Nanobody mutations against an Actinoallomurus immunity protein

The target is an Immunity protein 35 domain-containing protein from Actinoallomurus.

Target sequence: MHSMTREAATRIAKLFIERTFPADQYPRIVIIDSATIESPCGWMFVYTTEKALETRDSNYGLIGAGPVLVRREDGRIVEFSSKYTPQAALQAYEQDPARFPSNG

Starting nanobody, numbered sequentially rather than by an antibody scheme: QVQLVESGGGLVQAGGSLRLSCAASGFTFSDHAMGWYRQAPGKQRELVAAITKGGITQYADFVEGRFTISRGNAKNTVYLQMNSLSVEDTAVYYCATYEWIGGYYYTAYWGQGTQVTVSS

The two are predicted to dock like this:
Amino acid sequence: MHSMTREAATRIAKLFIERTFPADQYPRIVIIDSATIESPCGWMFVYTTEKALETRDSNYGLIGAGPVLVRREDGRIVEFSSKYTPQAALQAYEQDPARFPSNG
Amino acid sequence: QVQLVESGGGLVQAGGSLRLSCAASGFTFSDHAMGWYRQAPGKQRELVAAITKGGITQYADFVEGRFTISRGNAKNTVYLQMNSLSVEDTAVYYCATYEWIGGYYYTAYWGQGTQVTVSS
């Protein structure tokens, strides 16, 4: 495999979500496809509860969850604080990747 | 100009209790989710508890039923009742408010924090 695809990056992000938000403790968590940002360094994902997306009701939203980058170079996850919008997270990463170590 | 002012921190013996308050101004408090974070020396800031505008609560695993977040919309104030405190709870506690952006929350503002110190 010579390059990461969006499909592969999405699969990695879904595994991260399953590990971080176990189904026995959390409602179903889904990626917000329309908020995904592709860049040369990878794919920035945002996720929330399925019910929040279906209802557009913030009462079902997932609080404290920041965006995650799947790096194109190695498929590793970089987690960001919820203080970042996905665009701000990507900009911060591009300016200084060393600030944001991957989680493997 | 959003302002979040925490109070109620202090020194407490292990097993004790504290009640934190966060007075909010500069935005429509009843339309926003609110949260409490903490940061111990050398550690990253972590979510403790959050409450939606409709009163639905969310807690970090380490809370283990010891803390209760609540809100008084008439007073523009969010509270954190902290019981059964241990040394591991020693941290600066920060109030936060969120913006809702098309399906997800973004942490928009932080307070300046209140110190909680738990002695053995």

All structures here are computed, so every effect on binding is a prediction, not a measurement.

1. The starting design is the first reference, and a mutation carries forward only if it improves on the current one. This step is G to S at position 54 in CDR2, where the glycine backbone hydrogen-bonds to target N59. The variant ranks lower. Serine keeps that bond and adds its own to N59, so the contacts don't explain the drop. The loop may prefer glycine's backbone freedom.

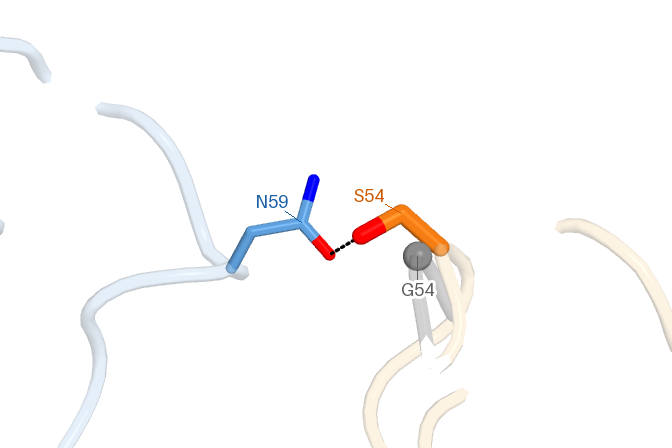
G to S at position 54 beside target N59, with the old side chain gray, the new one orange and the target blue. Here and below, any dashes link polar atoms that lie close in one sampled model; the text counts only contacts that most of the models share.

2. Next is A to M at position 50, a CDR2 residue resting against target I63. It ranks far worse. Methionine still meets I63, but binder Q58 loses its hydrogen bond to the I63 backbone, binder Y37 loses its bond to target S82, and binder Y104 shifts its contacts. The longer side chain probably crowds this spot and changes how the nanobody sits.

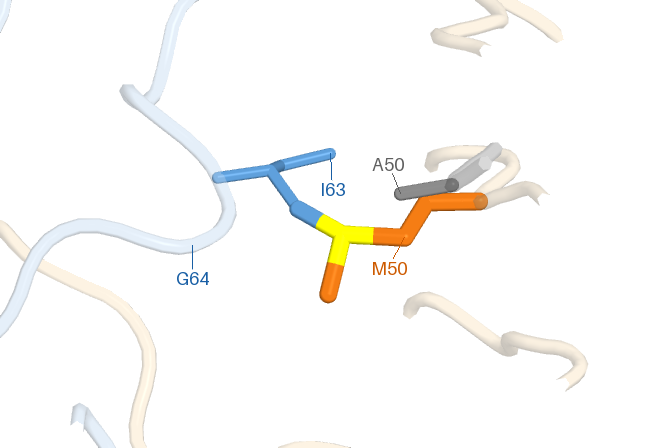
A to M at position 50, with target I63 and G64.

3. I to M at position 56 changes a CDR2 side chain lying against target N59. The mutation is predicted to be neutral. Methionine also reaches target Y60, a gain perhaps offset by the loss of binder Y37's bond to target S82 and binder W100's contact with target A52.

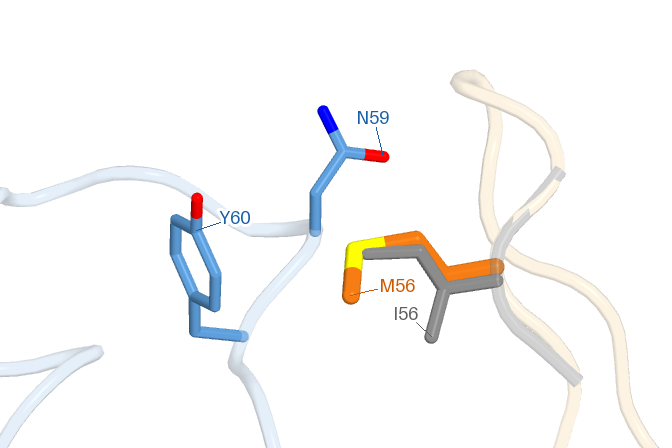
I to M at position 56, with target N59 and Y60.

4. I to H at position 56 replaces the same neighbor of target N59 with a polar ring. The ranking is about unchanged. Histidine contacts target N59 and Y60 and hydrogen-bonds to the N59 backbone. That bond may do little more than replace one to water.

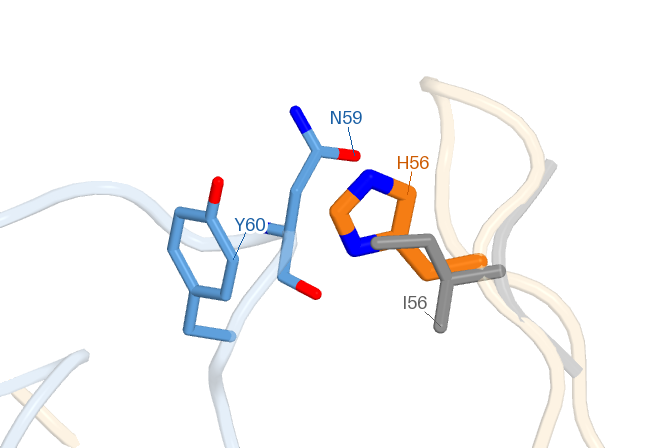
I to H at position 56, near target N59 and Y60.

5. G to Q at position 55 adds a side chain where CDR2 only grazes target N59. This variant ranks level with the reference. Glutamine finds no lasting partner on the target, which probably explains why it matters so little.

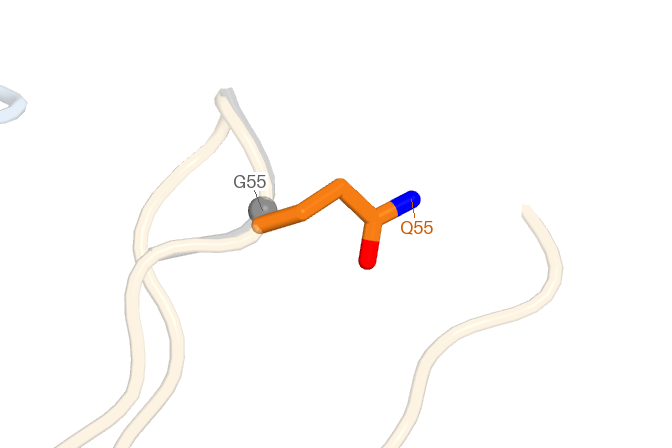
G to Q at position 55, with no target residue near enough to draw.

6. In CDR3, W to N at position 100 removes a large ring that touches target A52, D57, S58 and G61. The predicted effect is neutral. Asparagine only brushes S58, while contacts shift elsewhere: binder I56 reaches target Y60 and binder Q58 bonds to the G61 backbone, though binder T107 loses a bond to target S82. Either the gains compensate, or tryptophan contributes less than its footprint suggests.

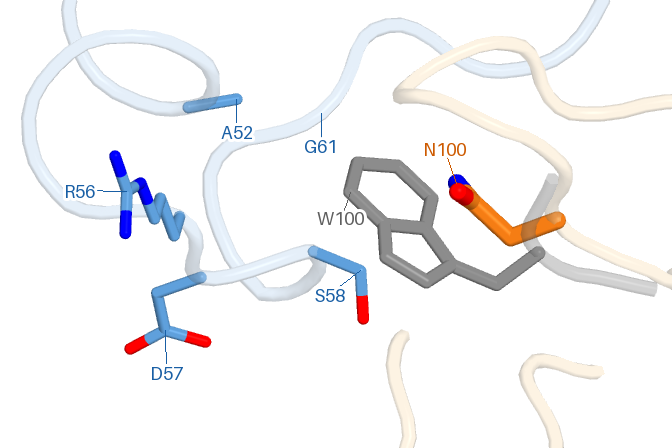
W to N at position 100, with target A52, R56, D57, S58 and G61.

7. T to I at position 52 alters a CDR2 threonine that sits against target N59 and hydrogen-bonds to it. The design ranks far lower. No reliable binding arrangement emerges, so there are no new contacts to interpret. One guess is that isoleucine's branched bulk fits poorly and offers nothing in exchange for the hydroxyl.

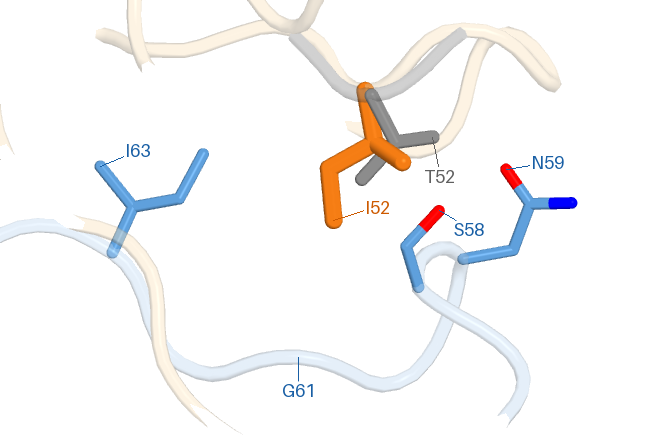
T to I at position 52, with target S58, N59, G61 and I63.

8. K to A at position 53 shortens a CDR2 lysine that lightly touches target S58 and N59. It is predicted to be deleterious. Alanine keeps only a faint contact with N59, and binder Y106 gains one with target Y84. Neither change clearly accounts for the result.

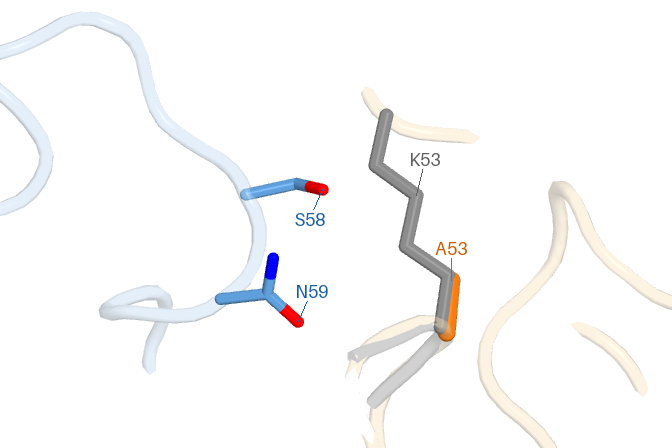
K to A at position 53, beside target S58 and N59.

9. W to Q at position 100 puts an amide in place of the ring contacting target A52, D57, S58 and G61. It ranks worse than the reference. Glutamine scarcely reaches S58, and although binder I101 and Y104 pick up contacts, binder Y37 and T107 each lose a hydrogen bond to target S82. Those losses may contribute, but why glutamine fares worse than asparagine is uncertain.

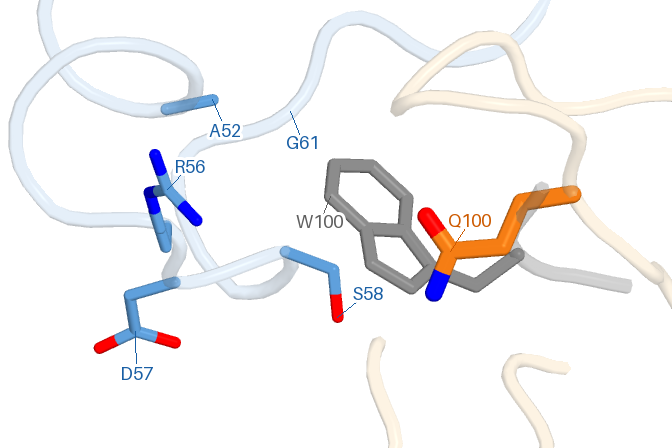
W to Q at position 100, with target A52, R56, D57, S58 and G61.

10. K to H at position 53 replaces the lysine that skims target S58 and N59. The two designs rank about equally. Histidine leans on N59 and hydrogen-bonds to it, while binder Y37 loses its bond to target S82. Given the alanine result, some side-chain bulk may be useful here, whereas a full positive charge seems unnecessary.

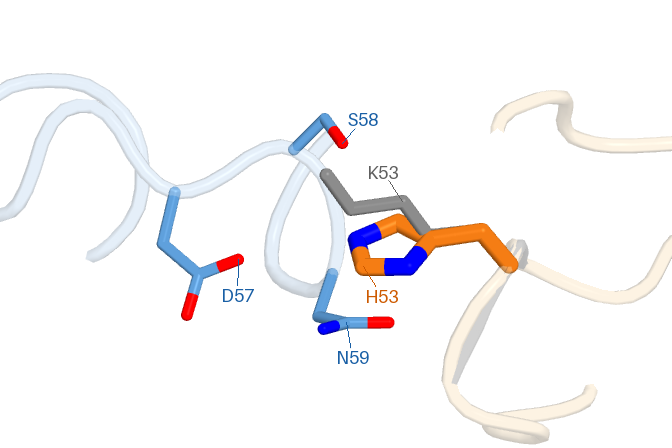
K to H at position 53, with target D57, S58 and N59.

11. G to P at position 54 changes the glycine whose backbone bonds to target N59. The mutation is predicted to be strongly deleterious, and the complex cannot be modeled with confidence. Proline restricts backbone angles and has no amide hydrogen to donate. Since serine also ranks lower, the loop likely needs a shape that glycine adopts most easily.

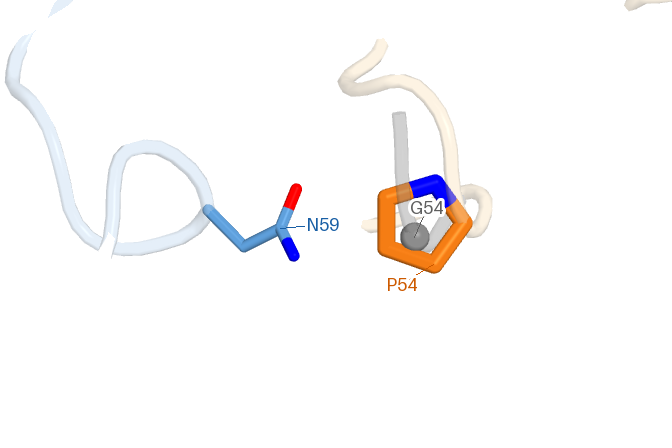
G to P at position 54, beside target N59.

12. Y to A at position 106 removes a CDR3 ring resting on target T85. The variant ranks lower. Alanine hardly reaches T85, and neighboring binder T107 loses a hydrogen bond to target S82. The ring may help hold this stretch of CDR3 against the target.

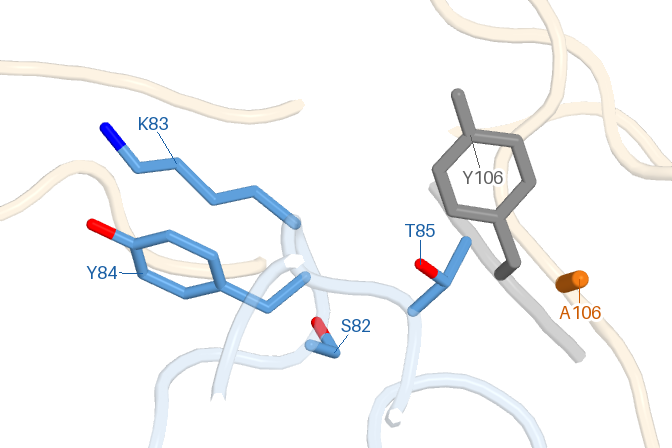
Y to A at position 106, with target S82, K83, Y84 and T85.

13. W to Y at position 100 puts a smaller aromatic where tryptophan meets target A52, D57, S58 and G61. It ranks better and becomes the reference. Tyrosine keeps only the S58 contact, but binder Y104 gains target P67 and a hydrogen bond to the backbone of target Y84, which binder Y106 now touches too. Binder Y37, Y104 and T107 give up contacts with target S82, I32 and K83, respectively. Tyrosine may let CDR3 settle more favorably than either the larger ring or the amides do.

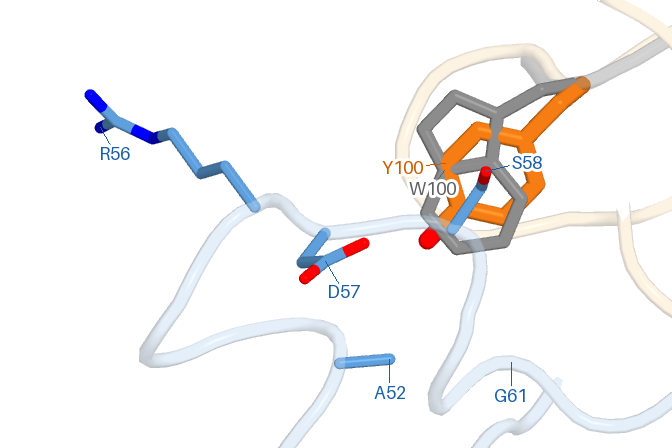
W to Y at position 100, with target A52, R56, D57, S58 and G61.

14. With Y100 carried forward, the next mutation is Y to D at position 104. This CDR3 tyrosine lies against target V46, G66, P67 and P86 and bonds to the backbone of target Y84. The result ranks worse. Of those partners, aspartate keeps only V46. A short, charged side chain is probably a poor match for this largely nonpolar patch.

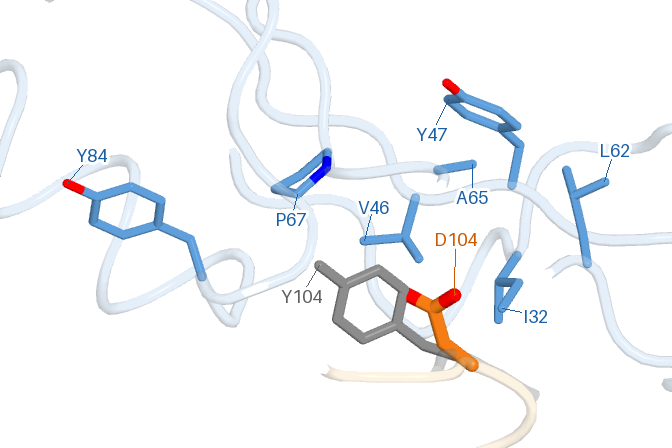
Y to D at position 104, with target residues including V46, P67 and Y84.

15. Y to V at position 105 replaces a CDR3 tyrosine that touches target S58, G61 and I63 and hydrogen-bonds to the S58 backbone. It ranks far below the reference. Valine contacts target G61, L62 and I63 but loses S58, and binder Y106 comes away from target K83 and Y84. Hydrophobic contact alone seems insufficient, though this step cannot separate the ring's reach from the hydroxyl's bond.

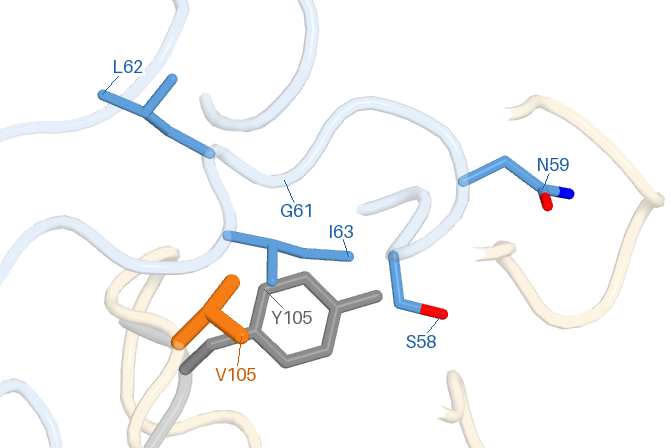
Y to V at position 105, with target S58, N59, G61, L62 and I63.

16. Y to A at position 106 comes up again, now in the Y100 background, where the ring contacts target K83, Y84 and T85. This time it ranks far worse. Alanine just grazes T85, binder Y104 loses target P67 and its bond to Y84, and binder T107 loses its backbone pairing with target S82. New contacts from framework residues Y37, R45 and L47 do not make up for it. The penalty is larger than in step 12, plausibly because the ring now does more.

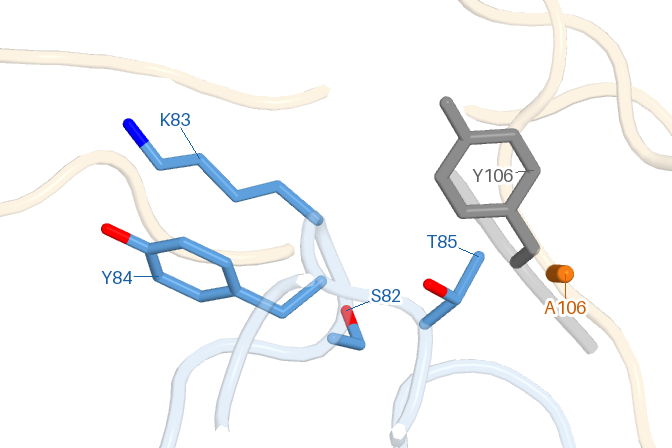
Y to A at position 106, shown against target S82, K83, Y84 and T85.

17. T to F at position 52 swaps the threonine that touches and hydrogen-bonds to target N59 for an aromatic. The mutation is predicted to be beneficial, and the reference now carries F52 and Y100. Phenylalanine gives up the bond but spreads across target N59, G61 and I63, while binder framework residue L47 also reaches I63. A flat ring can probably cover this surface in a way that branched isoleucine cannot, so shape seems to matter more than hydrophobicity alone.

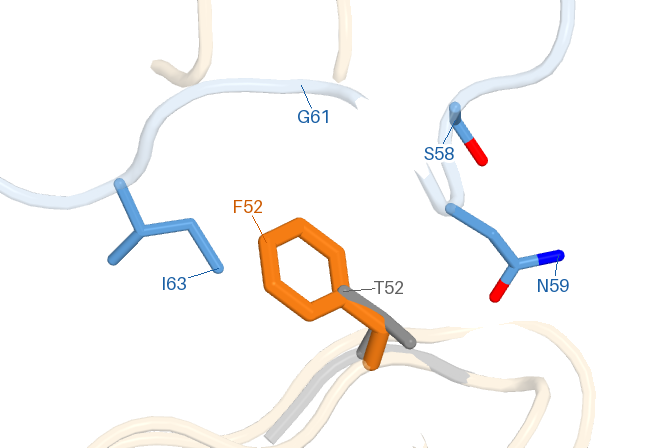
T to F at position 52, with target S58, N59, G61 and I63.

18. Y to Q at position 104 replaces the ring that contacts target V46, G66, P67 and P86 and bonds to the backbone of target Y84. The variant ranks much lower. Glutamine keeps V46 and finds a hydrogen bond to the backbone of target Y47, but loses the other partners. As with aspartate, binder Y106 also loses target K83. Glutamine is uncharged, so the shared problem is likely the missing tyrosine rather than charge alone.

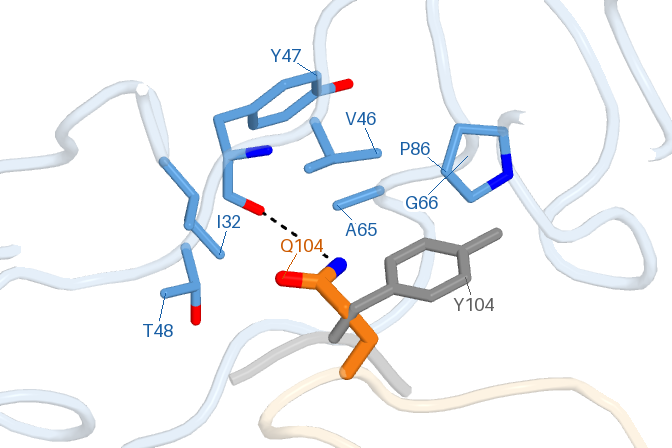
Y to Q at position 104, with target residues including V46, Y47, G66 and P86.

19. Y to M at position 98 changes a CDR3 residue lying against target I63. The predicted effect is strongly deleterious. Methionine still touches I63, so the contacts leave this result unexplained. The rigid ring may fit more snugly or support the base of CDR3.

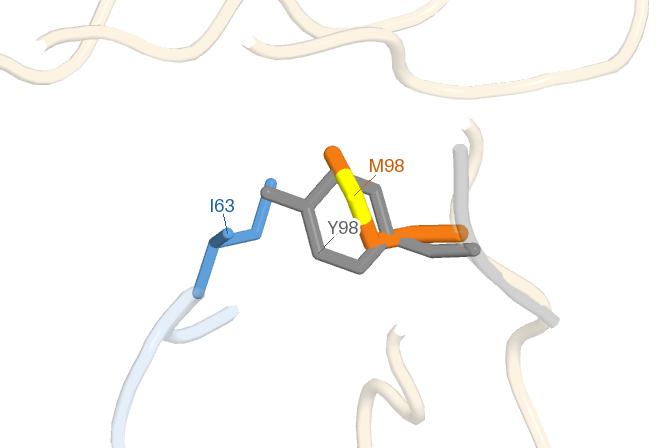
Y to M at position 98, beside target I63.

The best design overall combines W to Y at position 100 with T to F at position 52. It ranks higher than the starting nanobody, and its interface is predicted with confidence.

Final sequence: QVQLVESGGGLVQAGGSLRLSCAASGFTFSDHAMGWYRQAPGKQRELVAAIFKGGITQYADFVEGRFTISRGNAKNTVYLQMNSLSVEDTAVYYCATYEYIGGYYYTAYWGQGTQVTVSS

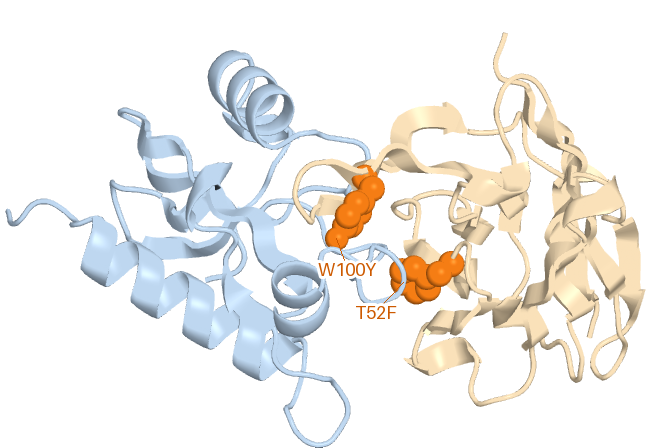
The whole final complex, with the target pale blue, the binder pale orange and the side chains that differ from the start as orange spheres.

For this target, the predictions favor a binder that lays aromatic side chains over two neighboring areas. One is the target loop from S58 to I63. Binder L47, A50, F52, Q58, Y98 and Y105 gather around target I63, with Q58 and Y105 also hydrogen-bonding to the loop's backbone. Among the residues tried, the preferences are a small side chain at 50, phenylalanine at 52, glycine at 54 and tyrosine at 98, 100 and 105.

The other area comprises target V46, G66, P67 and the stretch from S82 to P86. Here the predictions favor tyrosine at binder positions 104 and 106. Flanking hydrogen bonds run from binder G103 to target T48 and from binder T107 to target S82, although no step mutates those residues.

Binder positions 55 and 56 tolerate the substitutions tried, and 53 accepts histidine but ranks lower with alanine. Extra hydrogen bonds to target N59 bring no predicted gain. The changes to avoid are a long side chain at 50, isoleucine at 52, replacing the glycine at 54, glutamine at 100, and trading the rings at 98, 104, 105 or 106 for nonaromatic side chains.